User: The target is an HNH endonuclease from an unclassified Zobellviridae virus, possibly just one domain of it, and the binder is a 63-residue minibinder.

Target sequence: MAVPKTRAGGTMTESAYRSFIKSGLRQKSRRWAPLYQALDDAYVGKKTNKATGRLAKHYECKHCKEYFPAKNVAVDHIHPVVRLSGFVSWDDVVDRLFVEKHMLQVLCTECHHCKTQAERKLARDMKKDEKLLLNFTDMDKDEQEAAINKVAAIIKQERAL

Starting binder: MLPDDLDDATVAVLGKMFDRWLEEEGLPPSELPGKAKFFNPDRTPTPLFKEFAEEYLGEDFDQ

Predicted structure:
Amino acid sequence: MAVPKTRAGGTMTESAYRSFIKSGLRQKSRRWAPLYQALDDAYVGKKTNKATGRLAKHYECKHCKEYFPAKNVAVDHIHPVVRLSGFVSWDDVVDRLFVEKHMLQVLCTECHHCKTQAERKLARDMKKDEKLLLNFTDMDKDEQEAAINKVAAIIKQERAL
Amino acid sequence: MLPDDLDDATVAVLGKMFDRWLEEEGLPPSELPGKAKFFNPDRTPTPLFKEFAEEYLGEDFDQ
């Protein structure tokens, strides 16, 4: 049976409605001052850009500790904006999205991709495995971060083979 | 990026980063206040801010 479209005059499922709103919040958050502060904190100076041969501003990736120009990094939320266990409330989303700079990190494109894939994998696995869900939910934030980063490291190692 | 996307706190943070970038390039700090550092009256980016933002913030004004 298809998931009912109960929102926006019958055009959206509840999940589509939440995604629609979240994308607006995410777009606004791109101009959130702590994101620029976190980027600036990762600045390591001008280095020769190996691809162009020219000096460019470089930033340290928190995961691999290598240096990258601005176009090859992203500012990443250390803790997922929507909990991996599922949507809780809009207050929870707003509180986790508009965070101070110490809850943000700068990652290179590859490390960011691997962390995103790790988050998606864990969220899928928790839907299938109630023990994993309960165990992850009982972790504090530091333990949850470590669990995500462990999976991200495995994904990164597998992509390098 | 548009001028209306930036609140005063963000303008202040970007202003500090921009002024540091100008110093690193051997250029005088901007004497203009607030968003005037970044945007012309017609809402296009100033040439120096465009260079700073595209190369160091990953912004794209031409797309």
């Amino acid at each position: 049976m298809a998931v009912p479209k109960t929102r926006a005059g019958g055009t959206m499922t509840e999940s589509a409605y939440r995604s629609f709103i979240k994308s607006g919040l995410r777009q606004k958050s791109r101009r959130w001052a702590p994101l620029y502060q976190a980027l600036d904190d990762a600045y390591v100076g001008k280095k020769t850009n190996k691809a162009t041969g020219r000096l460019a501003k470089h930033y340290e990736c928190k995961h691999c500790k290598e240096y990258f120009p601005a176009k090859n990094v992203a500012v990443d939320h250390i803790h997922p904006v929507v909990r991996l266990s599922g949507f809780v409330s809009w207050d929870d989303v707003v509180d986790r999205l508009f965070v101070e700079k110490h809850m943000l990190q700068v990652l290179c494109t590859e490390c960011h991709h691997c962390k995103t894939q790790a988050e998606r994998k864990l969220a899928r696995d928790m839907k299938k495995d109630e023990k994993l869900l309960l165990n992850f939910t009982d972790m504090d934030k530091d333990e949850q971060e470590a669990a995500i980063n462990k999976v991200a490291a495995i994904i990164k190692q597998e992509r390098a083979l | 990026m548009l001028p209306d996307d930036l609140d005063d706190a963000t303008v202040a943070v970007l202003g500090k980063m921009f002024d540091r970038w100008l110093e690193e390039e051997g250029l005088p700090p901007s004497e203009l206040p607030g968003k005037a550092k970044f945007f012309n009256p017609d809402r296009t980016p100033t040439p120096l801010f465009k260079e700073f933002a595209e190369e160091y913030l990953g912004e794209d004004f031409d797309q």

What is the site like?

Expert: It includes target Arg31, Ala33, Tyr36, Gln37 and Asp40 in helices, Lys46, Lys57 and Tyr59 in strands, and Tyr43 in a loop. The structures are computed rather than measured, so every effect on binding is a prediction. The starting binder, our first baseline, has no reliable pose.

User: What does Leu14Ala do in the binder's first helix?

Expert: It ranks lower. Trimming leucine removes hydrophobic surface, but neither design docks convincingly, so no contact explains the drop.

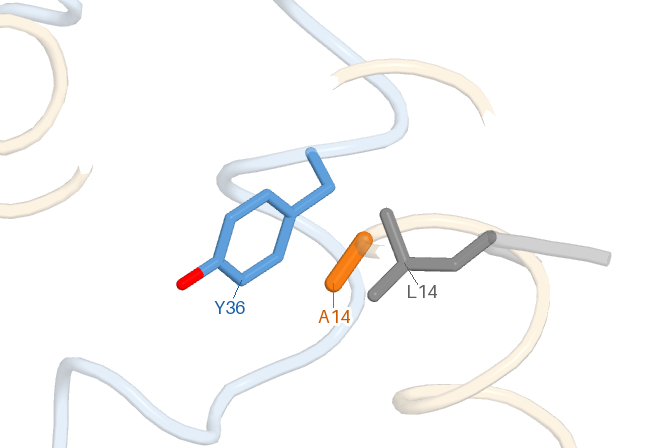
Leu14Ala near target Tyr36, with the old side chain gray, the new one orange and target residues blue. Here and below, any dashes link polar atoms that lie close in one sampled model; a bond that most other predictions lack is treated as absent in the text.

User: And Met17Gln, in the same helix?

Expert: The ranking is about level. The side chain becomes polar at similar length, and the pose stays uncertain.

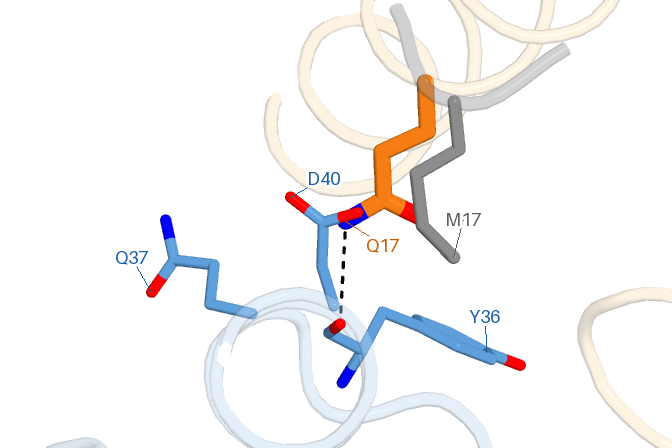
Met17Gln with target Tyr36, Gln37 and Asp40.

User: What about Glu59Trp, in a binder loop?

Expert: This design ranks lower. A large aromatic replaces a negative charge, though without a dependable pose the cause is unclear.

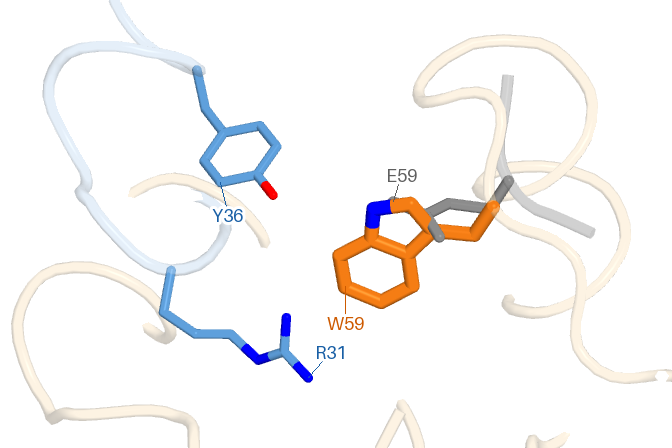
Glu59Trp with target Arg31 and Tyr36.

User: Arg20Lys, in the first helix?

Expert: It ranks much the same, keeping the positive charge and leaving the placement unresolved.

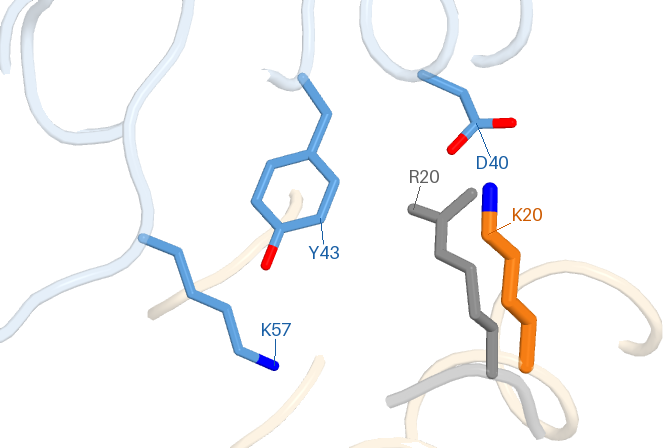
Arg20Lys with target Asp40, Tyr43 and Lys57.

User: How does Leu14Tyr fare?

Expert: It ranks lower, still with no settled pose. Leucine outranks both a smaller and a larger residue here, so size may matter.

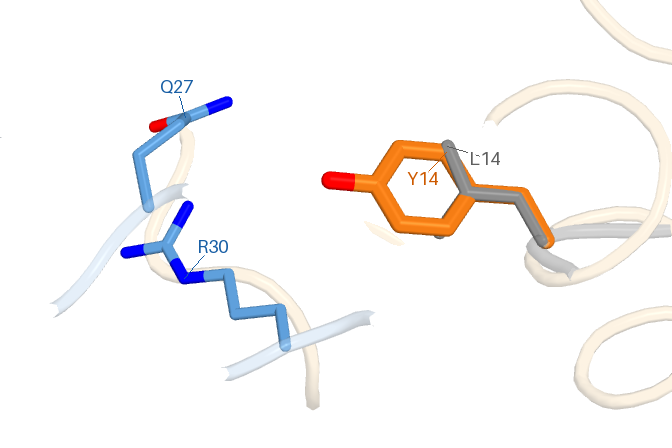
Leu14Tyr with target Gln27 and Arg30, the old binder overlaid on the new pose.

User: And Trp21Phe, also in the first helix?

Expert: That ranks far higher and becomes the baseline. The binder now adopts a credible pose, with Phe21 against target Lys57. The smaller ring may fit better between the helices or against the lysine's hydrocarbon stem.

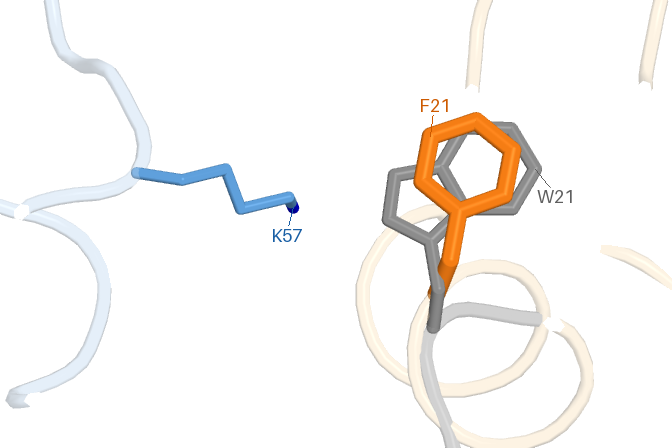
Trp21Phe with target Lys57.

User: What happens with Tyr56Ile, in the second helix?

Expert: It ranks far higher and joins Phe21 in the baseline. Tyr56 rests on target Tyr43 and Lys57 and makes a backbone hydrogen bond with target Tyr59. Isoleucine gives up only the Tyr43 contact. Since it adds none, a compact hydrophobic group may simply fit more comfortably.

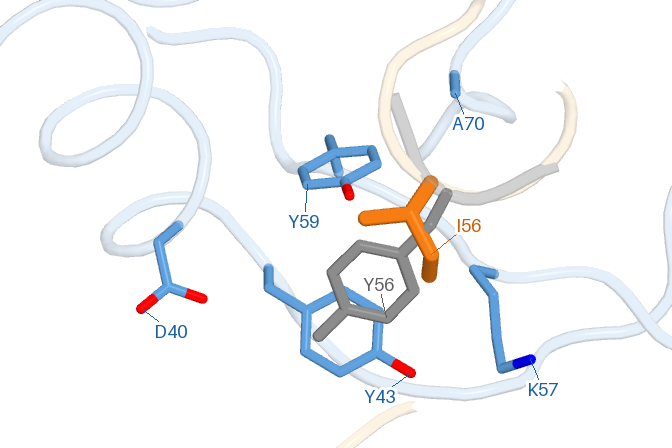
Tyr56Ile with target Tyr43, Lys57 and Tyr59.

User: Arg20Leu?

Expert: The design ranks far lower. Arg20 forms a salt bridge with target Asp40 and lies against Tyr43. Leucine cannot pair with the acid, which probably explains why the pose becomes unreliable.

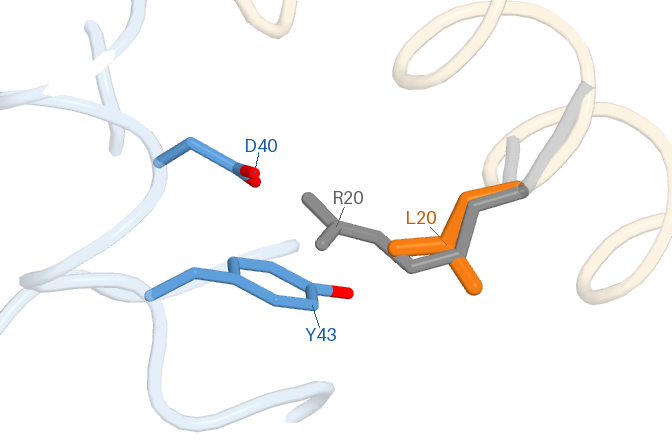
Arg20Leu overlaid on the earlier pose, with target Asp40 and Tyr43.

User: What about Glu24Arg, a helical turn along?

Expert: It falls far below the baseline. Glu24 touches and hydrogen-bonds to target Tyr43, while the arginine design has no clear placement. Reversing the charge plausibly breaks that bond and repels nearby target lysines.

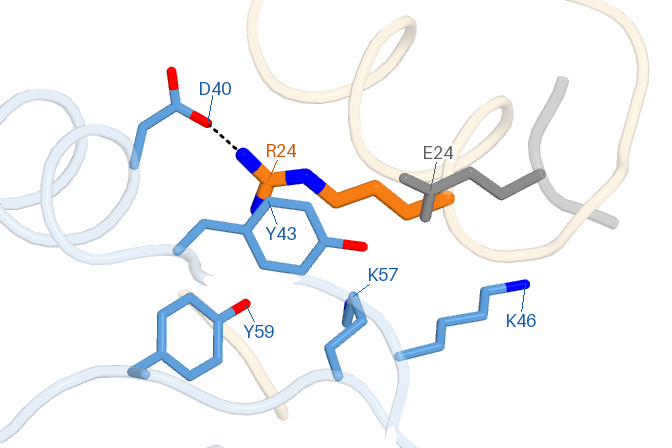
Glu24Arg with target Tyr43, Lys46 and Lys57.

User: And Glu59His?

Expert: This ranks far lower. Binder Glu59 makes a salt bridge with target Arg31 and a hydrogen bond to Tyr36. With histidine the docking turns uncertain. Like tryptophan earlier, it lacks the negative charge that seems useful here.

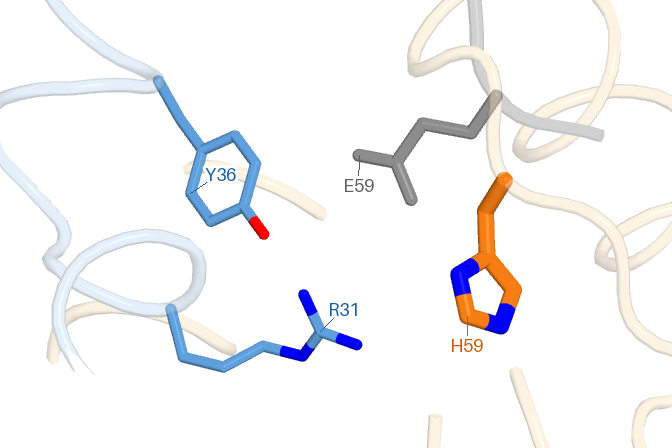
Glu59His with target Arg31 and Tyr36.

User: What does Leu6Gln do, in the binder's opening loop?

Expert: It ranks far lower. Both side chains lie against target Arg31, though binder Glu59 loses its hydrogen bond to Tyr36. That small change hardly explains the drop; leucine may better cover the arginine's nonpolar stem.

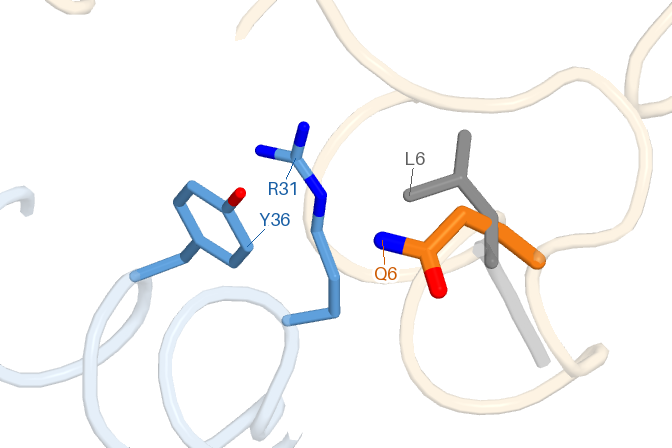
Leu6Gln with target Arg31 and Tyr36.

User: Gly58Ile, in the loop after the second helix?

Expert: The ranking is far lower. Gly58 only grazes target Ala70 and Lys71. Ile58 meets Leu35, Tyr36 and Val75 and makes backbone hydrogen bonds with Arg31 and Tyr36, but the binder shifts. Its Val13 reaches target Ala33, while three links break: Glu25 to target Lys57, Ile56 to Tyr59, and Glu59 to Tyr36. Glycine's smallness or flexibility likely permits the original arrangement.

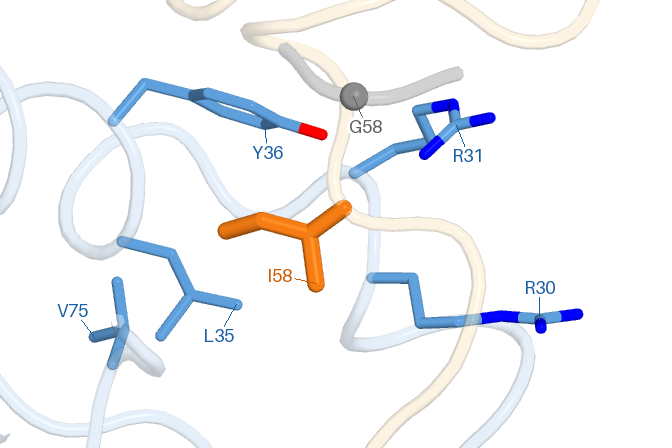
Gly58Ile with target Arg31, Leu35, Tyr36 and Val75, the old binder overlaid on the new pose.

User: How about Leu14Arg?

Expert: It ranks far lower. Leu14 sits against target Tyr36, and with arginine no trustworthy pose remains. Together with alanine and tyrosine, this suggests the spot suits a medium-sized hydrophobic residue.

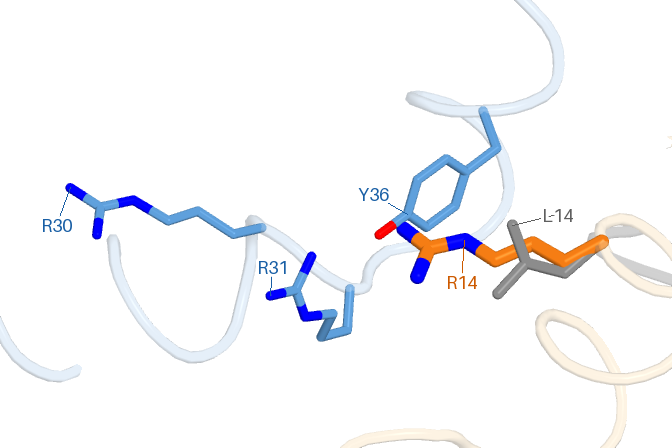
Leu14Arg overlaid on the earlier pose, with target Arg30, Arg31 and Tyr36.

User: And Ile56Glu?

Expert: That design ranks far lower. Glutamate still touches target Lys57, adds a salt bridge to it, and hydrogen-bonds to Tyr59 in place of the backbone bond. Binder Val13 gains Ala33, but Glu25 and Glu55 both lose their bridges to Lys57, and Leu6 leaves Arg31. The new acid appears to compete for a lysine that already has partners.

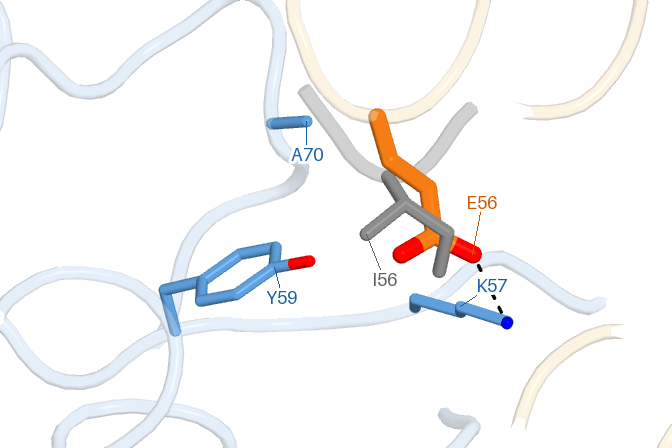
Ile56Glu with target Lys57, Tyr59 and Ala70.

User: Leu57Phe, in the binder's second helix?

Expert: It ends up far lower in the ranking. Binder Leu57 nestles against target Tyr36, whereas phenylalanine leaves the pose in doubt. The rigid ring may be too bulky for that space.

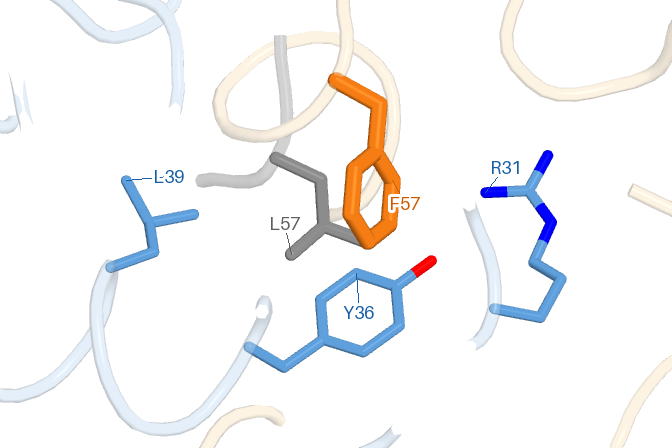
Leu57Phe overlaid on the earlier pose, with target Arg31, Tyr36 and Leu39.

User: What about Phe61Leu, in the binder's tail?

Expert: It ranks higher and becomes the baseline. Neither residue touches the target consistently, and binder Glu59 loses its hydrogen bond to Tyr36, so the contacts do not explain the gain. It may arise within the binder itself.

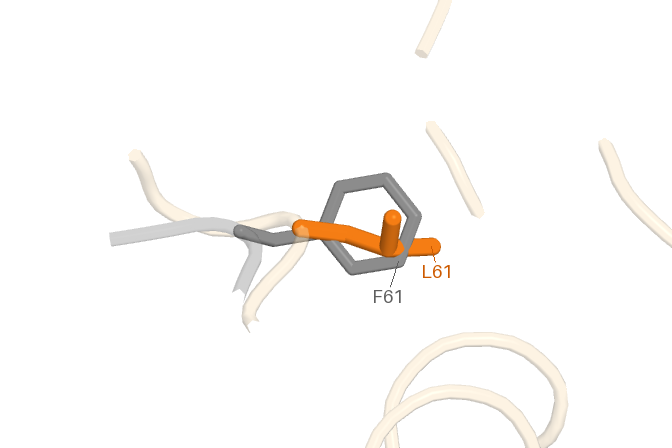
Phe61Leu, with no target residue close enough to draw.

User: Which design is best overall?

Expert: Trp21Phe/Tyr56Ile/Phe61Leu, which ranks far higher than the start and has a confidently predicted interface.

Final binder: MLPDDLDDATVAVLGKMFDRFLEEEGLPPSELPGKAKFFNPDRTPTPLFKEFAEEILGEDLDQ

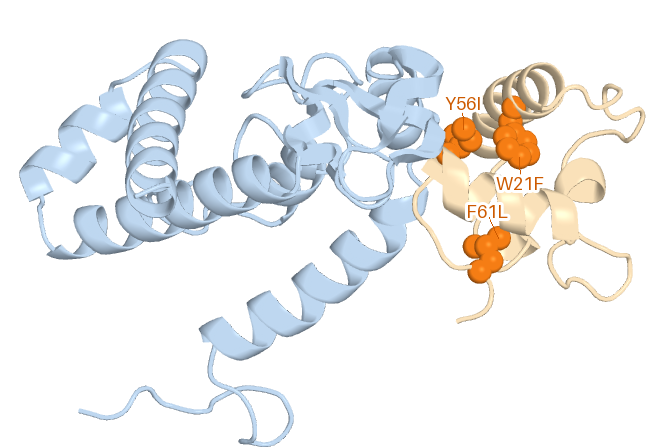
The final complex, with the target pale blue, the binder pale orange and the substituted side chains as orange spheres.

User: So what does this target want from a binder?

Expert: The predictions favor a hydrophobic patch around target Tyr36, flanked by matched charges. Binder Leu14 and Leu57 press on that ring, and Leu6 covers target Arg31. Val13 also meets Tyr36, and Thr10 hydrogen-bonds to the backbone of target Arg31 and Ala33, though neither is tested by substitution.

For charge, they favor binder Arg20 opposite Asp40, Glu24 at Tyr43 and Glu59 at Arg31. The untested Glu25 and Glu55 pair with target Lys57, and Glu25 also with Lys46. Lysine at 20 and glutamine at 17 are neutral only in a binder without a settled pose, which is weak evidence of tolerance.

For shape, they favor glycine at binder position 58, isoleucine at 56, phenylalanine at 21 and leucine at 61, although the last two show no steady target contact in the final model. They disfavor bulkier residues at 14, 57 and 58, alanine at 14, polar replacements for Leu6, Leu14 or Ile56, and removing or reversing the charges at 20, 24 and 59.